The target is a thioesterase domain-containing protein from Paenibacillus.

Target sequence: MTNVNLFCFPYAGGSAMFYKKWPQVRGEITVYPVELAGRGSRASDPNYQTLSQAVDEACNYVELHNAGGPYALFGHSMGGLLAYETACRLVAAGYRGAEHLFLSSTRCPHEQKRSEPTSHLSDDAFIQKIMDYRGTPDEVFKNKELKEYVLPILRSDFSIIENHRYEMKQPIDCPLTILYSTNDTVNREDVEPWADKTIQDCEFVVYPGTHFYILNYMDEVYSKIVLKLANAGRLMQY

Starting nanobody, numbered sequentially along the chain: DVQLQASGGGSVQAGGSLRLSCVASQNLSDRYKRGWYRQVPGSQRERVALILGDYIKYAGSVEGRFTISRDNAKNSIYLQMNNLKPEDSAVYYCRANRTTGYWGQGTQVTVSS

The two are predicted to dock like this:
């Protein structure tokens, strides 16, 4: 059986390190955490100017590491939007479609929605706005040095999200698993339209918790991913 | 809970035609993915044709020969199968899916050489 590569995209202000908590190889699954420009091992790389640049780079990364084989994408929050846009662009460019998308705490994009700009806000006002949205783990803002390290990354990530204009696309030919939580501003109403973005099945899985519910359910989410990918490829489904 | 009733299968000589029908027990919006799948014993079901709003997709093996259509007034989809080949022989299933998926019972299509 061919190994399935799982490309994992971080939330705003986050890095590839988030996914190191998962087994990197288990059964037929290999995890590829995606490092975005401006953070972690890529701290010296220029920040993205647009979401489209981040998606182009992600497409190149997938093509380089996947070698034309089966793959899946996972993303949490901003990472879910990146995963979806990357999957769409890969197919539009003639690459094989993903086996599955796993989108965690990710609002379904909509042509009519726009984010309010944050570029004019002072650092304190911006941080308060991010904390009000629960868009980054609270621990980041408890430490002055960590806050100062993460803040430019957060500003860059929010800028490319705020300036992104979703374009209506044909539905993707790829199954979706949508994971969300009981006490989040991203709720069932926000994620249900994902069912309209695919011609395949769209499963919804809910966990107790807030926007970062996944920190308490990393093992369970990983097990769900392994099960979905293993079942798609196993002989008993013949 | 939605029930789907597939019909129109049968036996035909190669080169012939059949038309399958699938009636849903209630009105389904155009947001439902509706389609036809087929299965040969020992194999997984394969998607043959799908309709979602104005979007239509066919399996490569049937493109140009099969046509899916929808009549919302009758809660139905259809599959017109022309120029049938022996390899089209299978049990054909209809499906409707959005957040929950529903399957019809199969209708046998047999194409003789």
């Amino acid at each position: 059986m061919t190994n399935v590569n799982l490309f994992c995209f971080p939330y705003a202000g986050g890095s590839a390190m988030f996914y190191k908590k998962w087994p990197q190889v288990r059964g037929e699954i290999t995890v590829y955490p995606v490092e975005l420009a401006g953070r972690g091992s890529r701290a010296s790389d220029p920040n993205y100017q647009t979401l489209s640049q981040a998606v182009d780079e992600a497409c190149n990364y997938v093509e380089l590491h996947n070698a034309g084989g089966p793959y899946a994408l996972f993303g949490h929050s901003m990472g879910g939007l990146l995963a979806y846009e990357t999957a769409c662009r890969l197919v539009a460019a003639g690459y094989r479609g993903a086996e599955h998308l796993f989108l965690s705490s990710t609002r379904c994009p909509h042509e009519q929605k726009r984010s309010e700009p944050t570029s004019h806000l002072s650092d304190d006002a911006f941080i308060q706005k991010i904390m009000d949205y629960r868009g980054t783990p609270d621990e980041v803002f408890k430490n002055k040095e960590l806050k100062e390290y993460v803040l430019p990354i957060l500003r860059s990530d929010f800028s490319i999200i705020e300036n992104h204009r979703y374009e209506m696309k044909q539905p993707i030919d790829c199954p979706l698993t949508i994971l969300y939580s009981t006490n989040d501003t991203v709720n069932r109403e926000d994620v249900e339209p994902w069912a309209d973005k695919t011609i395949q099945d769209c499963e919804f899985v809910v966990y107790p918790g807030t926007h970062f519910y996944i920190l308490n359910y990393m093992d369970e989410v990983y097990s769900k991913i392994v099960l979905k990918l293993a079942n798609a490829g196993r002989l008993m489904q013949y | 809970d939605v029930q789907l009733q597939a019909s129109g299968g049968g036996s035909v000589q190669a080169g012939g035609s059949l038309r399958l029908s699938c009636v849903a027990s209630q009105n389904l919006s155009d947001r439902y993915k509706r389609g036809w799948y087929r299965q040969v014993p020992g194999s997984q079901r394969e998607r043959v044709a799908l309709i979602l709003g104005d979007y239509i997709k066919y399996a490569g093996s049937v493109e140009g020969r099969f046509t899916i259509s929808r009549d919302n007034a009758k809660n139905s989809i259809y599959l017109q199968m022309n120029n049938l080949k022996p390899e089209d022989s299978a049990v054909y299933y209809c499906r409707a899916n959005r957040t929950t998926g529903y399957w019809g019972q199969g209708t046998q299509v047999t194409v003789s050489s």

Every structure and outcome here is a computed prediction, and none rests on a binding measurement.

Trial 1, R31→Y + L50→Y, scored far below the starting design. In the binder, R31 of CDR1 had formed a salt bridge with target D196, and L50 of CDR2 had packed against target I199. The variant had no reliable placement on the target. Lost charge or added bulk could have been responsible, and this trial could not separate them.

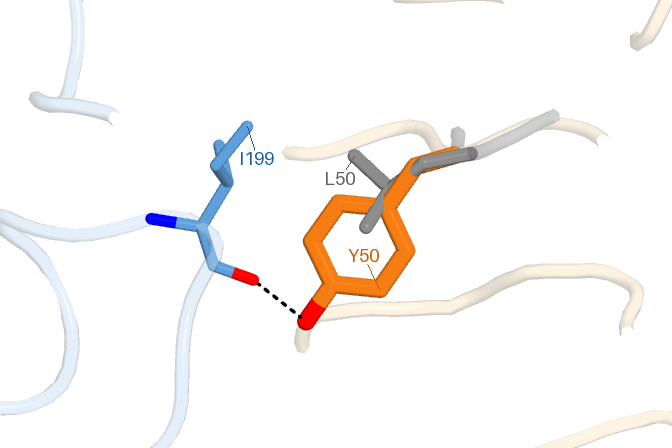
L50→Y beside target I199, with the old side chain gray, the new one orange and target residues blue. These views use one predicted model apiece and draw its polar contacts as dashes; the text follows the consensus of the predictions, so the two can differ.

In trial 2, T99→R in CDR3 decreased predicted affinity. The threonine had rested against target E192 and F204. Arginine could in principle pair with the glutamate, but no dependable binding mode emerged, perhaps because its long, charged side chain fitted poorly there.

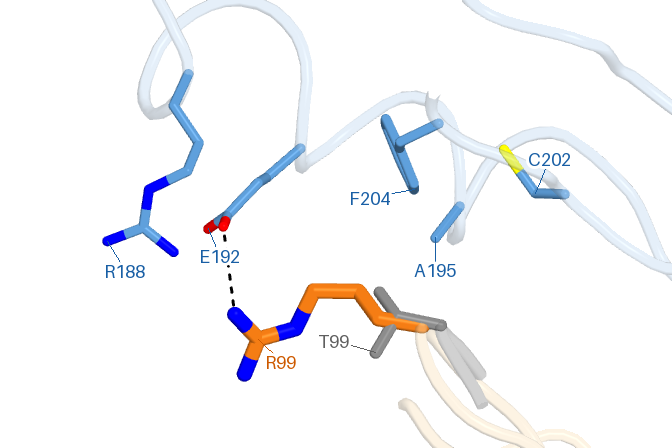
T99→R with target R188, E192, A195, C202 and F204.

With R31→K + Y55→T in trial 3, the modelled interface deteriorated. Lysine kept the charge that had paired with target D196, while threonine removed the CDR2 ring lying against target Q170 and I199. The variant's position was uncertain, so neither mutation could be singled out.

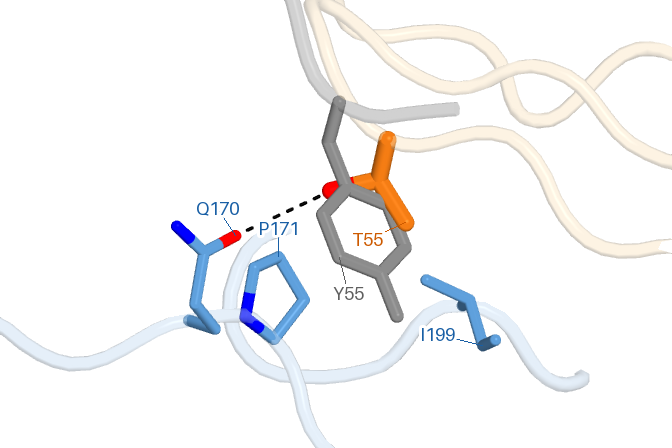
Y55→T near target Q170, P171 and I199.

Trial 4 made R98→Y in CDR3, and predicted affinity decreased sharply. The arginine had formed salt bridges with target E192 and D196, both helical residues. Tyrosine cannot offset their negative charge, which probably helps explain why no convincing complex was found.

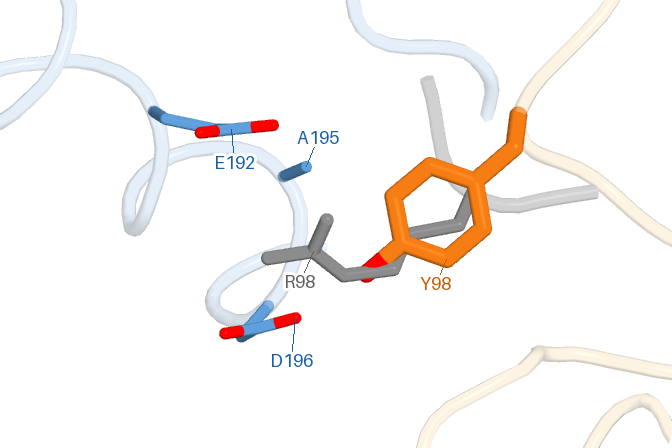
R98→Y laid onto the earlier design's pose, with target E192, A195 and D196.

L50→Y alone, in trial 5, scored far below the starting design. Replacing the leucine that touched target I199 was enough to leave the docking unresolved, and so could account for trial 1 by itself. The spot probably suits a compact aliphatic side chain better than a large ring with a polar tip.

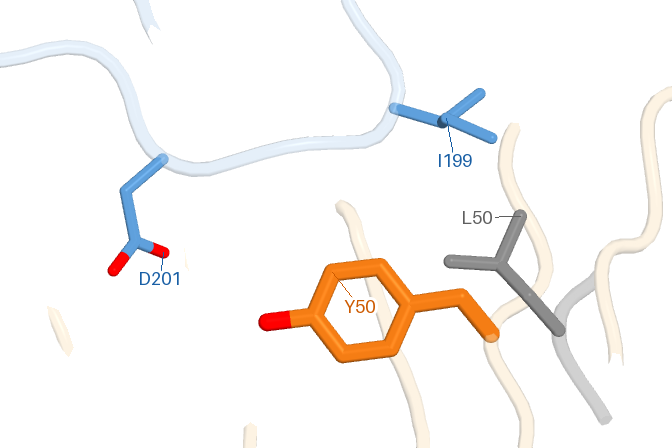
L50→Y with target I199 and D201.

Trial 6 combined R31→N + T99→D, and the modelled interface deteriorated severely, leaving no trustworthy arrangement. Asparagine removed the charge facing target D196, and aspartate put an acid where threonine had touched target E192. Both plausibly made the binder a poorer match for this acidic surface.

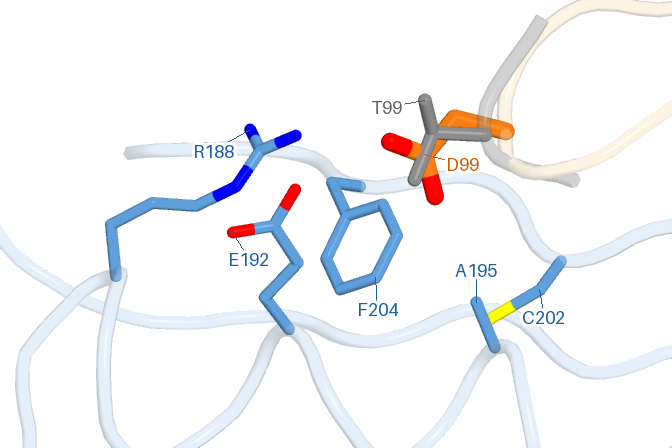
T99→D laid onto the earlier design's pose, among target R188, E192, A195, C202 and F204.

For R31→N + N97→R in trial 7, predicted affinity decreased steeply. The binder again gave up the charge paired with target D196, and also the CDR3 asparagine that hydrogen-bonded to target D201. An added arginine did not compensate, and the complex could not be modelled with confidence.

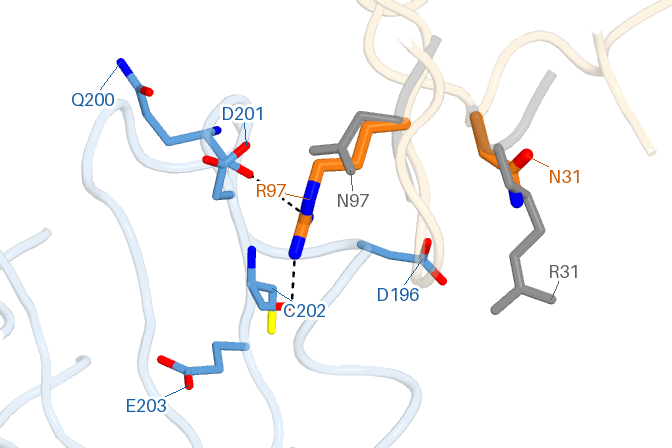
N97→R and R31→N with target D196, Q200, D201, C202 and E203.

Trial 8, K57→V in CDR2, scored above the starting design and became the current lead. The lysine had formed a salt bridge with target D173, whereas valine only grazed target I199, so the contacts did not readily explain the gain. The bridge may have been dispensable because binder framework residue R47 also paired with D173.

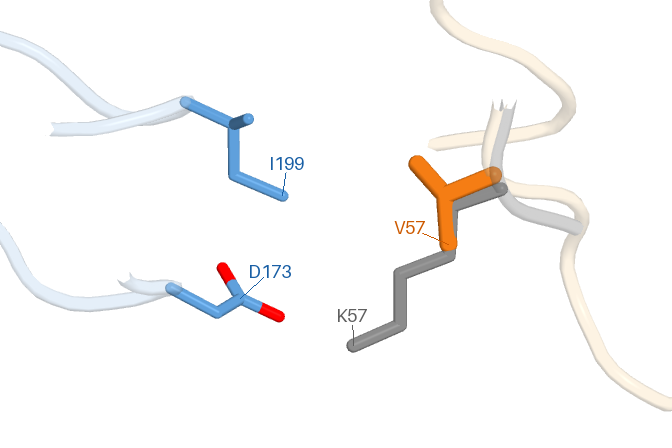
K57→V with target D173 and I199.

In trial 9, R95→K + R98→Y scored far below the current lead, with no settled binding mode. R95 in CDR3 had formed a salt bridge with target D201, and R98 with target E192 and D196. Since R98→Y had been very damaging alone, little could be learned about lysine at 95.

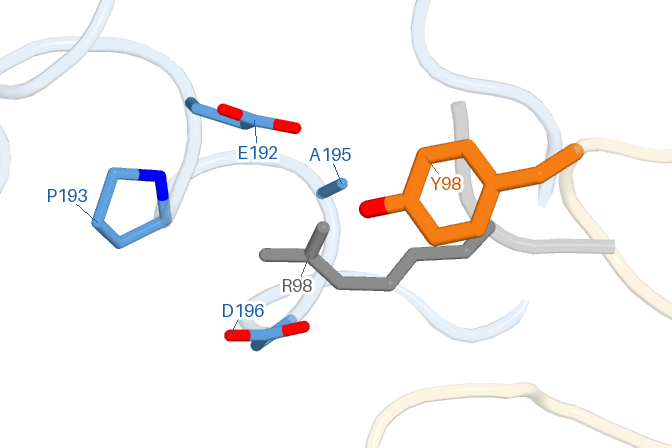
R98→Y laid onto the earlier design's pose, facing target E192, P193, A195 and D196.

R95→D + T99→D, in trial 10, caused a large decrease in predicted affinity. The mutations reversed the charge that had paired with target D201 and introduced an acid beside target E192. Repulsion is a likely reason the binder could not be placed reliably, though each mutation's share was unknown.

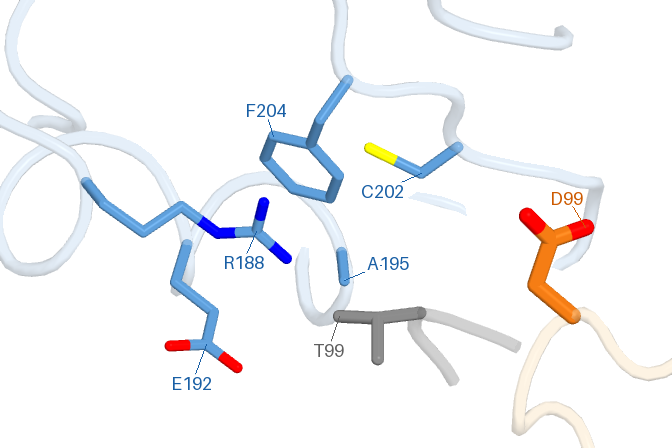
T99→D laid onto the earlier design's pose, near target R188, E192, A195 and F204.

Trial 11 introduced G53→K + T99→Y, and the modelled interface deteriorated. Position 53 in CDR2 made no lasting target contact before or after. Tyrosine kept threonine's packing against target E192 and F204, but the neighbouring binder R98 lost its salt bridge to E192. The larger ring may have disturbed that pairing, although an indirect effect of the lysine remained possible.

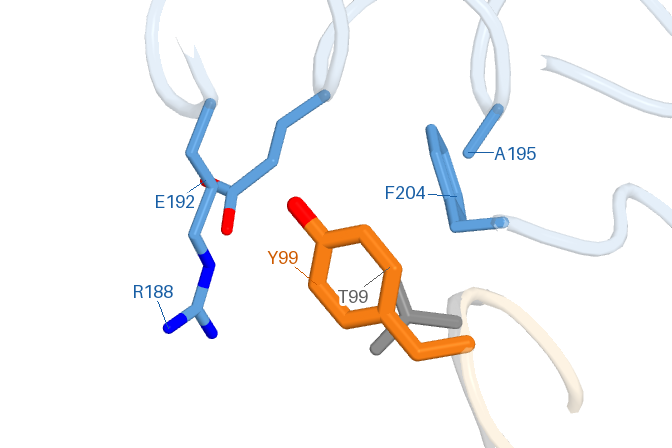
T99→Y with target R188, E192, A195 and F204.

With L52→F + N97→Y in trial 12, predicted affinity increased, and the variant became the current lead, retaining V57. In CDR2, phenylalanine kept leucine's contact with target P171 and also reached target D196. Tyrosine exchanged asparagine's hydrogen bond to target D201 for one to the backbone of target I199, and packed against I199 and Q200. Broader coverage of the target's loops probably helped, but neither ring could be credited alone.

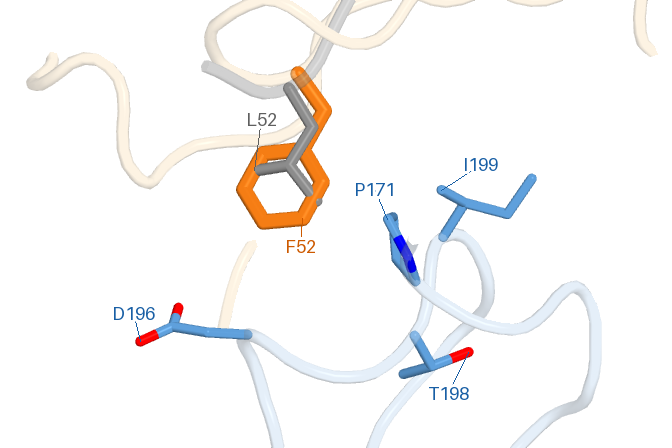
L52→F with target P171, D196, T198 and I199.

Trial 13, R98→S, scored below the current lead. Arginine had paired with target E192 and D196 and lain against target A195, while serine merely brushed A195. Binder R47 gained packing on target I199, which did not make up the loss. Together with trial 4, this suggested that position 98 needs a long, positive side chain.

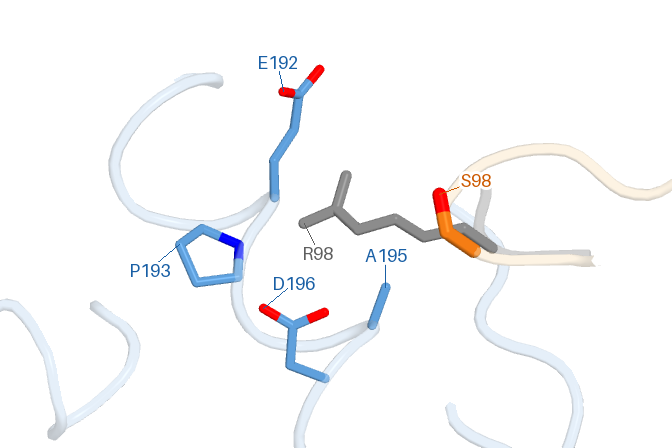
R98→S with target E192, P193, A195 and D196.

After F52→L + R95→Y in trial 14, the modelled interface deteriorated greatly and the binder's placement became uncertain. The mutations removed the ring lying on target P171 and D196 and the charge paired with target D201. Earlier designs had docked with leucine at 52, making loss of R95 the likelier cause, though it was not isolated.

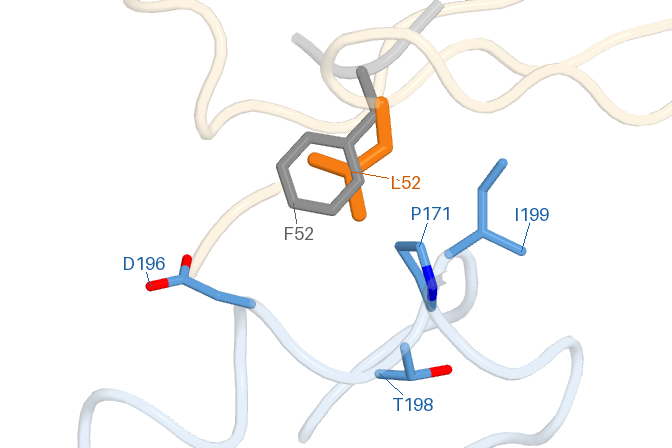
F52→L with target P171, D196, T198 and I199.

Trial 15, Y55→V + T100→D, scored above the current lead and replaced it. Y55 had packed against target Q170, P171 and I199, and valine kept only the P171 contact. Position 100 in CDR3 had no persistent target contact as either residue. The contacts therefore left the gain unexplained, and it could not be assigned to either mutation.

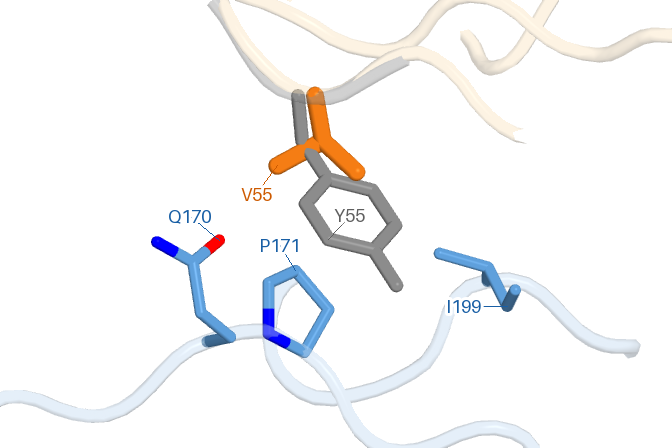
Y55→V with target Q170, P171 and I199.

The design from trial 15 was the best overall, carrying L52→F + Y55→V + K57→V + N97→Y + T100→D. It scored far above the starting design, and its interface was predicted with confidence.

Final sequence: DVQLQASGGGSVQAGGSLRLSCVASQNLSDRYKRGWYRQVPGSQRERVALIFGDVIVYAGSVEGRFTISRDNAKNSIYLQMNNLKPEDSAVYYCRAYRTDGYWGQGTQVTVSS

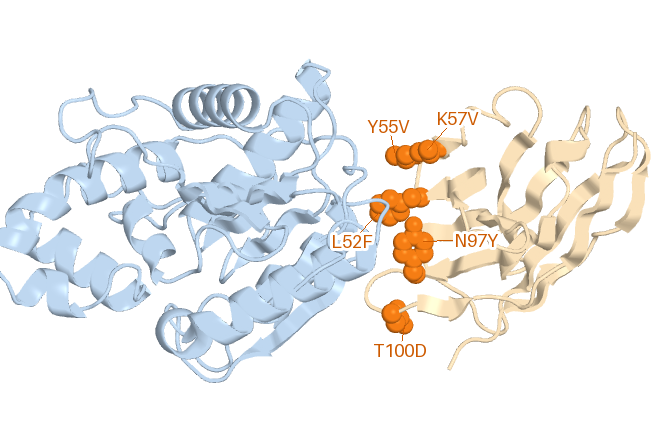
The final complex, with the target pale blue, the binder pale orange and side chains that differ from the start as orange spheres.

Against this target, the predictions favor positive side chains facing the acidic residues. The clearest case was binder R98, spanning target E192 and D196. Binder R95 with target D201 and R31 with D196 also appear worth keeping, although neither was mutated alone. Binder R47, paired with target D173, and K33, which hydrogen-bonded to the backbone of target A195 and T198, remained in the interface but were never varied. Not every salt bridge was needed, since valine outscored lysine at binder position 57.

Around target P171 and I199, the predictions favor nonpolar packing of a fitting size: leucine at binder position 50, the aromatic pair F52 and Y97, and no more than a valine needed at 55. Against target E192 and F204, the small, neutral binder T99 fared best. They disfavor tyrosine at 50, arginine at 99 and loss of the arginine at 98. Less certainly, because the evidence came from paired mutations, they also argue against a ring at 99 and acids at 95 or 99.